One asparagine, on a loop of the target, touches both CDR1 and CDR3 of the starting nanobody. Around it lie strands bearing aromatic and aliphatic side chains, a helix and several charged residues. The target is a Streptomyces protein annotated as serine/arginine repetitive matrix protein 2, possibly just one domain of it.

Target sequence: MTATASGTESQSVDSASGSPTDSATATPSGQVPAGYRVEHDGKGFTIAVPVGWKRTERANGVFYATSGDGYLMQIYSITEPDTTPRESLDATSANLASAKSGYQEISLEDVPGEGGTGRTAAQLVYAYDKDGTGERRQVVDRAFTGADGLQYAVLIAGPAADWPRQEEHLKVALDFFQPGQ

Starting nanobody: EVQLVESGGGLVRAGGSLRLSCAASLRISLRSSNALGWFRQDPGKEREFVAAIASSGDNTSYPDSVKGRFTISKDNARNAVYLQMNNLKPEDTAVYYCAVMDEESAEDSGLAYWGQGTQVTVSS

Predicted starting complex, target first:
Amino acid sequence: MTATASGTESQSVDSASGSPTDSATATPSGQVPAGYRVEHDGKGFTIAVPVGWKRTERANGVFYATSGDGYLMQIYSITEPDTTPRESLDATSANLASAKSGYQEISLEDVPGEGGTGRTAAQLVYAYDKDGTGERRQVVDRAFTGADGLQYAVLIAGPAADWPRQEEHLKVALDFFQPGQ
Amino acid sequence: EVQLVESGGGLVRAGGSLRLSCAASLRISLRSSNALGWFRQDPGKEREFVAAIASSGDNTSYPDSVKGRFTISKDNARNAVYLQMNNLKPEDTAVYYCAVMDEESAEDSGLAYWGQGTQVTVSS
Repeated sequence: MTATASGTESQSVDSASGSPTDSATATPSGQVPAGYRVEHDGKGFTIAVPVGWKRTERANGVFYATSGDGYLMQIYSITEPDTTPRESLDATSANLASAKSGYQEISLEDVPGEGGTGRTAAQLVYAYDKDGTGERRQVVDRAFTGADGLQYAVLIAGPAADWPRQEEHLKVALDFFQPGQ
Repeated sequence: EVQLVESGGGLVRAGGSLRLSCAASLRISLRSSNALGWFRQDPGKEREFVAAIASSGDNTSYPDSVKGRFTISKDNARNAVYLQMNNLKPEDTAVYYCAVMDEESAEDSGLAYWGQGTQVTVSS
């Protein structure tokens, strides 16, 4: 039985309640891509983070970032009641359009749910001009319902010229994401 | 258009207390990715993070320089944020700004809205 039992992990589980599966494997340790490490964050969740990114915590989430804002990852809970992941990102895009210079919604779409939960997730990709420097930033923000029934989002921001590096980082991060207990 | 208006600054002796208020002139449509915060700046220095509260009201953050002395709180009915500053020290002298912190606000940049500021002066 070569790892194939994992092909049905979408059916059970409990992937958030004790199984570390981010949909792809039953044993995530030792399989994180080079350049990343698995963080067991002090807020209780697990996520893969690029090596060398520094953790900070603010009221609106946990951040892992390079020095000087080149890249950052933001992890946050979505607590608005009666809101789907898509509706949360619809509202986020509307707010950002009024707040960010040069804002461009590149895409906003429903995507398959994480961990085979059958629940939908949503993804927003946008770009904007950072105030003061004029640096063009491109961001991918994924909102989803975890196996625990609670909603989360993970966002990666970086230079627009580096796209799709931000999307690559997001994929690795989410492959190892587990909500806390 | 949204404006943040700070009030409550003034002159106080060291060891004293002040309570700053921040109110929106229009309602702010805040999401879970947002926080409300206080920052401060002296002339010629970089802006310093002072306190933040999640839009839900459940989570707060402070740097070590003010932890235990300053408390941020929010009034959902008035769409207002407060900063209670106790045991003030001369080094707390600064202009204090209320701000909305948006996604990607890892430092003192990238904020969506700022107030005009209120002066706090702590005399020894």

Every structure and outcome here comes from computation, with no assay behind it. Numbering runs sequentially along each chain, without an antibody scheme. Substitutions are always in the binder, and each design is built on and compared with the template, the best design so far.

What does Met101Ser do in CDR3? The design comes out ahead in the prediction and becomes the template. Methionine only grazes target Asn60, and serine has no lasting partner. Elsewhere, binder Ser32 gains contact with target Tyr76 and binder Glu107 with target Arg58, while binder Asp102 loses its salt bridge to target Lys100. Any benefit seems indirect.

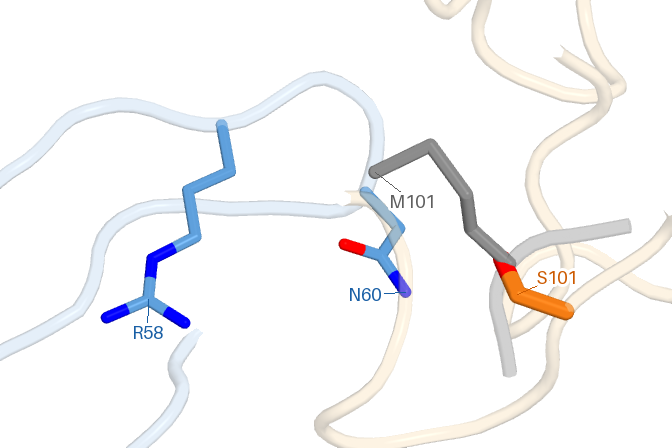
Met101Ser beside target Arg58 and Asn60, with the old side chain gray, the new one orange and target residues blue. In every panel, a dashed line is a polar contact in that particular model; a bond that most other predictions lack is treated as absent in the text.

How does CDR1 take Arg31Gln + Ser32Thr + Ser33Thr? The modelled interaction gets far weaker, and no reliable pose emerges. In the template, Arg31 forms a salt bridge with target Glu80, Ser32 hydrogen-bonds to target Thr79 and Glu80, and Ser33 rests on target Tyr76. Losing the charge or crowding the serine sites with methyl groups could each be responsible.

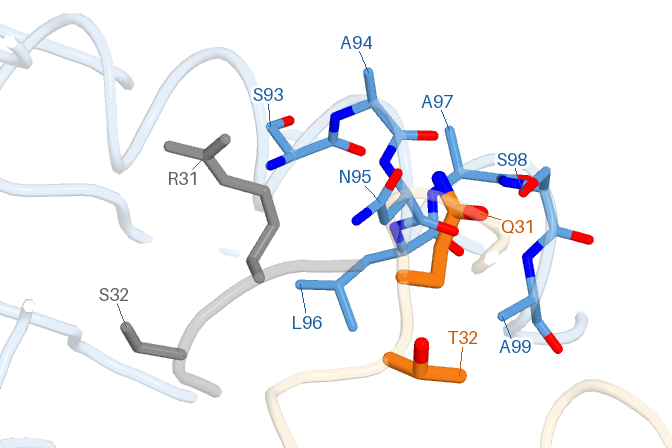
Ser32Thr and Arg31Gln overlaid on the template's pose, with target Ser93 through Ala99.

What follows from Glu103Pro in CDR3? It comes out behind in the prediction. Glutamate hydrogen-bonds to target Tyr76 and Tyr126 and touches Leu155, though it lies near the like-charged Asp141. Proline instead meets target Leu96, with backbone hydrogen bonds to Asn60 and Gln74. In this template, the exchange apparently fails to repay the lost tyrosine bonds.

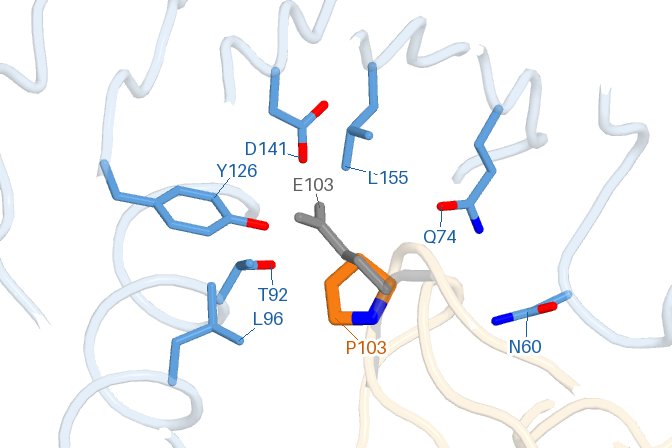
Glu103Pro among target Asn60, Gln74, Leu96, Tyr126, Asp141 and Leu155.

How does Ser32His + Glu104Asp + Tyr113Ile fare? The modelled interaction gets weaker, and the pose shifts. His32 keeps a hydrogen bond to target Glu80 but loses those to Thr79. The shorter Asp104 still pairs with target Arg137 but no longer reaches Leu72 or Ala157. Ile113 lacks the tyrosine's hydrogen bond to target Ser98. Any of these losses could matter.

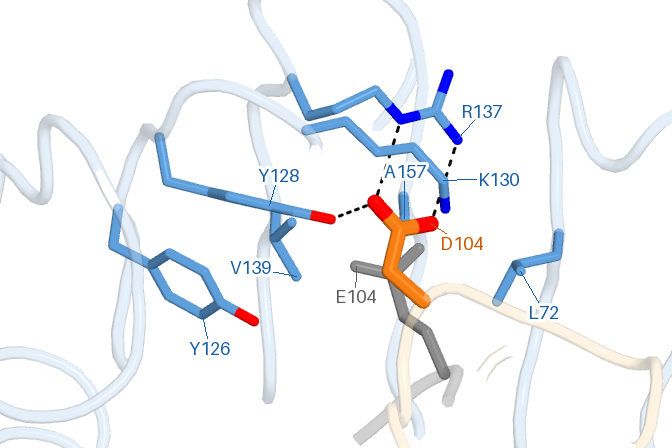
Glu104Asp with target Leu72, Tyr128, Lys130, Arg137 and Ala157.

And Glu104Gly on its own? This design falls far behind in the prediction and cannot be placed with confidence. The glutamate lies against target Leu72 and Ala157, hydrogen-bonds to Tyr128 and forms a salt bridge with Arg137. Glycine has no side chain to do this, which suggests that the present template relies on those contacts.

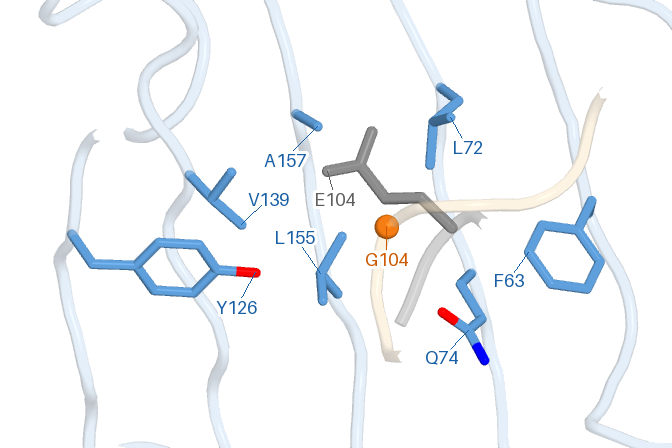
Glu104Gly with target Phe63, Leu72, Gln74, Leu155 and Ala157.

What comes of Leu30Pro + Ala35Gly + Ser61Trp? The modelled interaction is much weaker, with no dependable pose. Ala35 sits against target Asn60, whereas Leu30 only brushes target Glu80 and Ser61 skims target Glu57 and Ala59. Proline and glycine may disturb CDR1's shape, and tryptophan may be too bulky for CDR2, but these possibilities cannot be separated.

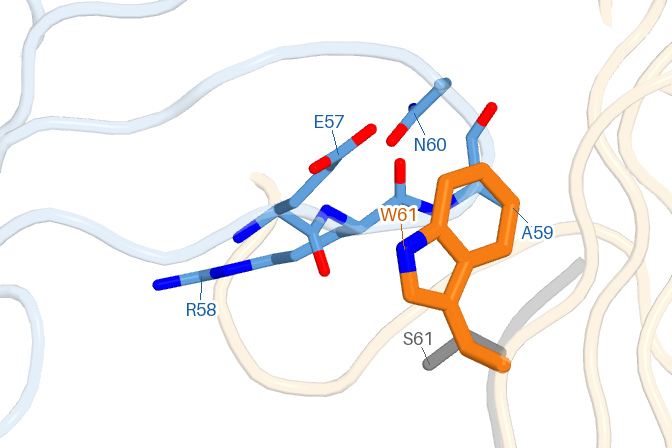
Ser61Trp overlaid on the template's pose, beside target Glu57, Arg58, Ala59 and Asn60.

What happens with Ser101Met + Glu104Gly + Gly110Asp? The design comes out ahead in the prediction, and all three substitutions enter the template. Met101 makes a backbone hydrogen bond to target Asn60, and Gly104 keeps only its backbone bond to target Gln74. Asp110 settles against target Lys130, despite the nearby acid Asp69, and binder Asp102 regains its salt bridge with target Lys100. Since Glu104Gly alone does badly, one or both companions evidently change what that position needs.

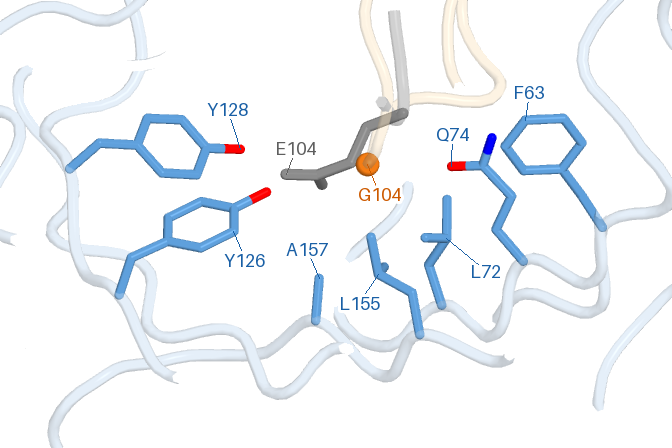
Glu104Gly with target Leu72, Gln74, Tyr126, Tyr128 and Ala157.

Where does Asn34Gln + Ala35His + Met101Asp land? It lands far behind in the prediction, without a trustworthy pose. All three original residues border target Asn60, and Ala35 also touches Ala59. Two larger side chains and a new charge may be more than this spot can hold.

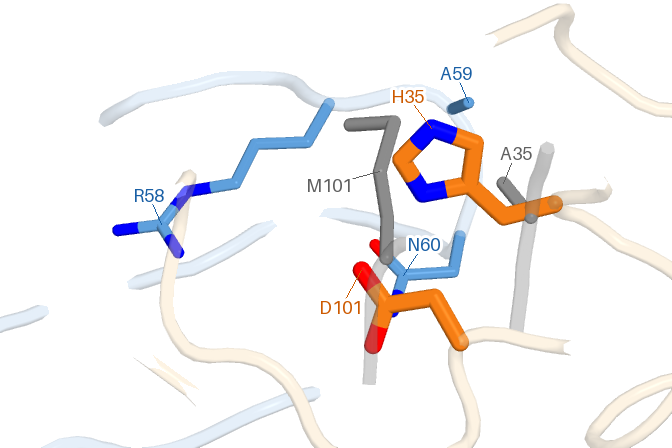
Ala35His and Met101Asp near target Arg58, Ala59 and Asn60.

What does Asn34Leu alone do? The modelled interaction gets far weaker. Asparagine has only slight contact with target Asn60, while leucine lies against target Asn95. Binder Arg31 loses its salt bridge to target Glu80, and binder Ser32 its bond to the target Thr79 backbone. Asn34 therefore probably helps hold CDR1 in shape.

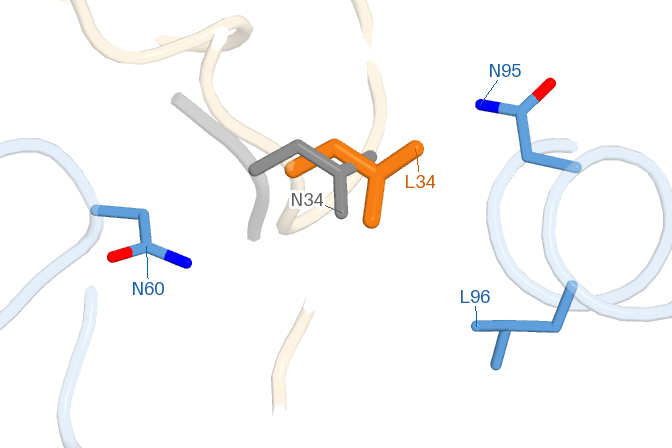
Asn34Leu with target Asn60, Asn95 and Leu96.

How does CDR3 respond to Ala106Pro? The prediction is about level, so alanine stays. Proline preserves the contact with target Phe63 and the backbone bond to Arg58. It adds contact with target Leu72 but drops a backbone bond to Asp69, changes that plausibly cancel.

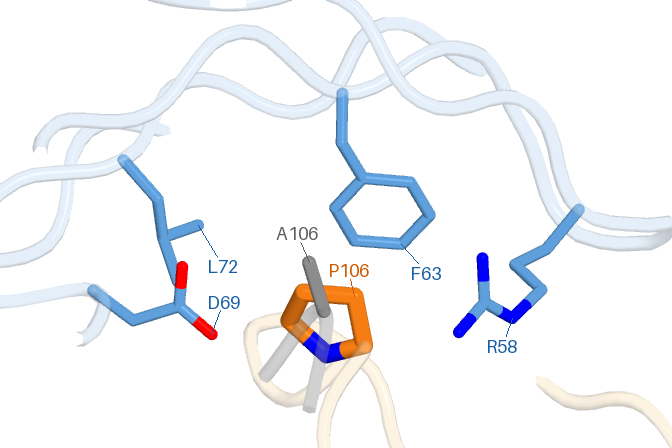
Ala106Pro with target Arg58, Phe63, Asp69 and Leu72.

What about Ser32Leu + Gly104His + Ser105Arg? The design comes out far behind, and the prediction finds no convincing pose. Leucine cannot reproduce Ser32's side-chain hydrogen bonds to target Thr79 and Glu80. Histidine adds bulk beside target Gln74, and arginine replaces a serine bonded to target Asp69. No one substitution can be singled out.

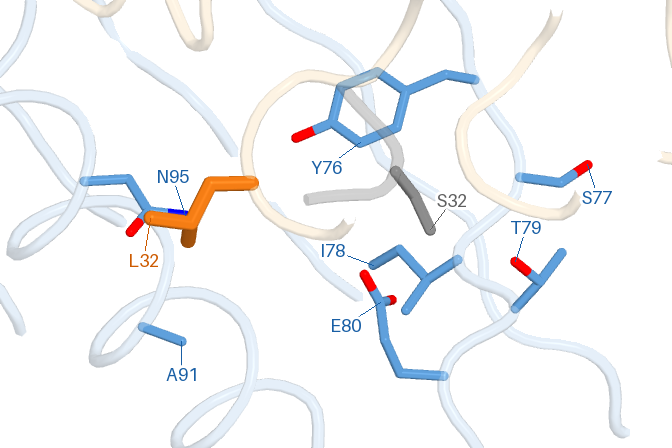
Ser32Leu overlaid on the template's pose, with target Ile78, Thr79 and Glu80.

What is the effect of the reversal Gly104Glu? The modelled interaction becomes much weaker. The glutamate does not recover its earlier partners, target Arg137 and Tyr128. It pairs with target Lys100, hydrogen-bonds to Tyr126 and touches Leu155, while the backbone bond to Gln74 disappears. With Asp110 in the binder, CDR3 seems to prefer an arrangement that suits glycine.

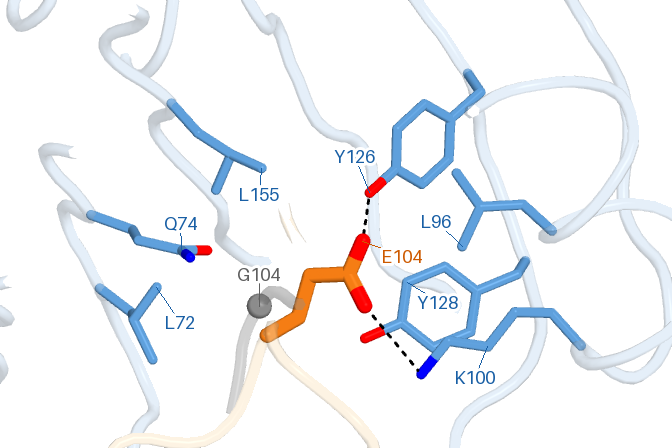
Gly104Glu among target Gln74, Lys100, Tyr126, Tyr128 and Leu155.

How does Asn59Val + Gly104Thr + Ser105Tyr compare? It trails far behind in the prediction, its placement uncertain. Valine cannot make Asn59's hydrogen bond to the backbone of target Ala59. Threonine and tyrosine enlarge two residues that bond to target Gln74 and Asp69, respectively. Lost bonding and crowding are both plausible causes.

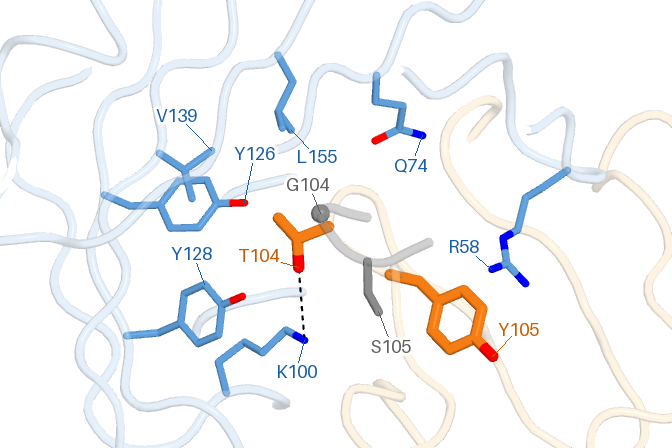
Gly104Thr and Ser105Tyr with target Arg58, Gln74, Lys100, Tyr126 and Tyr128.

What does Glu103Pro do in the current template? The modelled interaction gets stronger, and proline is carried forward. It keeps the contact with target Leu96 and removes an acid from beside target Asp141, at the cost of contacts with Lys100, Tyr126 and Leu155. Glutamate here has no bond to target Tyr76 to lose, and proline may steady a loop loosened by Gly104. Either could explain why the result differs from before.

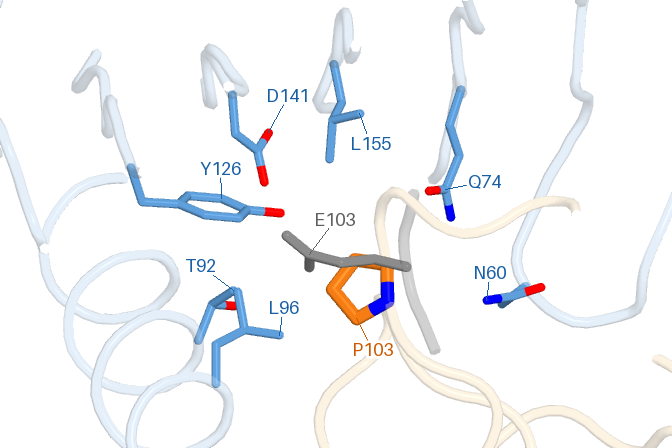
Glu103Pro with target Leu96, Tyr126, Asp141 and Leu155.

What does Tyr113Lys change at the end of CDR3? The design comes out behind in the prediction. Tyrosine lies on target Ala99 and hydrogen-bonds to the Ser98 backbone, whereas lysine hardly reaches either. Binder Ile28 also loses contact with target Asn95. A flat ring with a hydroxyl seems to suit this helix better than a flexible, charged chain.

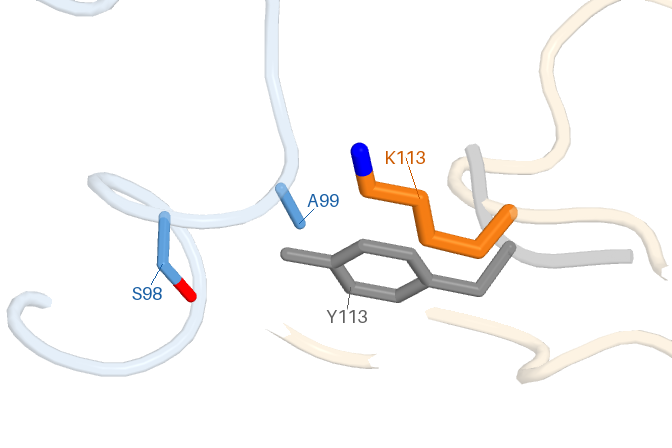
Tyr113Lys beside target Ser98 and Ala99.

How does Ile28Leu + Ser32Thr + Gly104Ser turn out? The modelled interaction is far weaker, and no pose is credible. These modest changes alter the residue against target Asn95, the serine bonded to target Thr79 and Glu80, and the glycine at target Gln74. The fit may be tight at any of them.

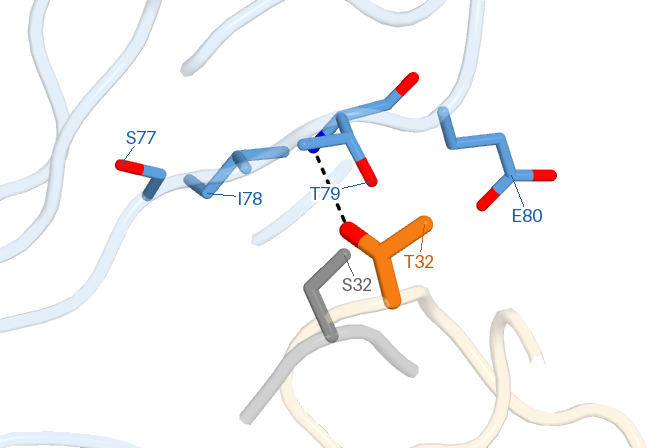
Ser32Thr with target Ser77, Ile78, Thr79 and Glu80.

What results from Met101Gly + Asp102Ser + Ala112Thr? The design drops far behind in the prediction, in a shifted pose. Gly101 gives up methionine's contact with target Arg58, and Ser102 forfeits the salt bridge to target Lys100. Thr112 adds target Asn95 to its Ala99 contact, but binder Arg31 loses its salt bridge with target Glu80. Changes in CDR3 thus appear able to unseat CDR1.

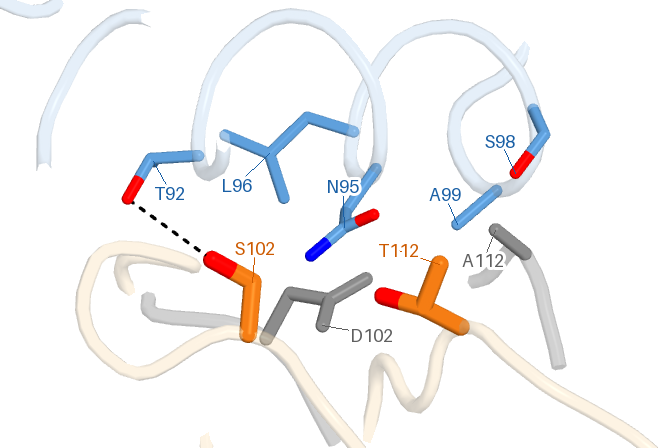
Asp102Ser and Ala112Thr, with the old binder overlaid on the new pose, near target Thr92, Asn95, Leu96 and Ala99.

And Ser33Gly + Thr60Ile + Pro103Phe? The modelled interaction gets weaker. Gly33 loses contact with target Tyr76 but adds a backbone bond to Gln74, while Phe103 spreads over target Tyr76, Thr92 and Leu96. Ile60 loses a faint touch on target Ala59. Binder Phe49 and Ser61 leave target Arg58, and binder Ser29 loses its bond to target Asn95, perhaps outweighing the ring's added contact.

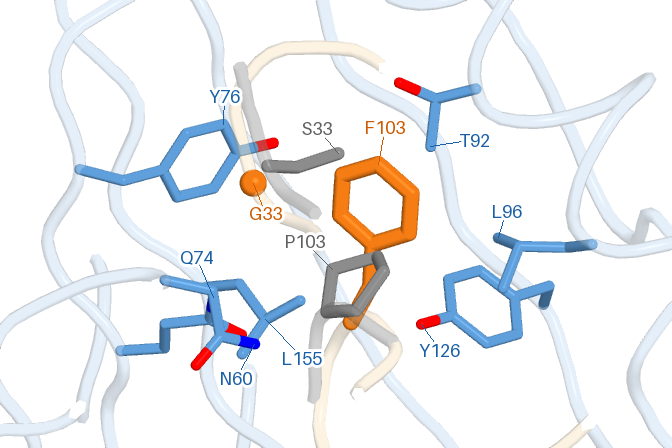
Pro103Phe and Ser33Gly among target Asn60, Gln74, Tyr76, Thr92 and Leu96.

The best design overall is the starting nanobody with Glu103Pro + Glu104Gly + Gly110Asp. It comes out far ahead of the start in the prediction, with a confidently modelled interface.

Final nanobody: EVQLVESGGGLVRAGGSLRLSCAASLRISLRSSNALGWFRQDPGKEREFVAAIASSGDNTSYPDSVKGRFTISKDNARNAVYLQMNNLKPEDTAVYYCAVMDPGSAEDSDLAYWGQGTQVTVSS

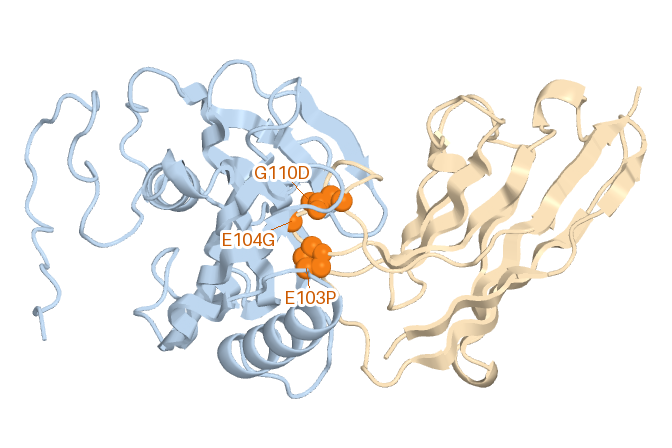
The final complex, with the target pale blue, the binder pale orange and side chains that differ from the start as orange spheres.

In CDR1, the predictions favor a positive Arg31 against target Glu80, a small hydrogen-bonding Ser32 at target Thr79 and Glu80, and compact Ser33 and Ala35 around target Asn60, with Asn34 left in place. The evidence for all but Asn34 comes from contacts and combined substitutions.

In CDR3, they favor acidic Asp102 and Asp110 around target Lys100, with Asp110 also meeting target Tyr128 and Lys130. They favor Pro103 against target Leu96, Gly104 bonding through its backbone to target Gln74, and the aromatic Tyr113 on the target helix at Ser98 and Ala99. Alanine or proline serves at binder position 106, against target Phe63.

The modelled results argue against disturbing CDR1's hold on target Glu80, replacing binder Tyr113 with lysine, or restoring glutamate at 104 once Asp110 is present. They also argue against transplanting Pro103 or Gly104 alone, since each is favored only alongside the appropriate CDR3 neighbours.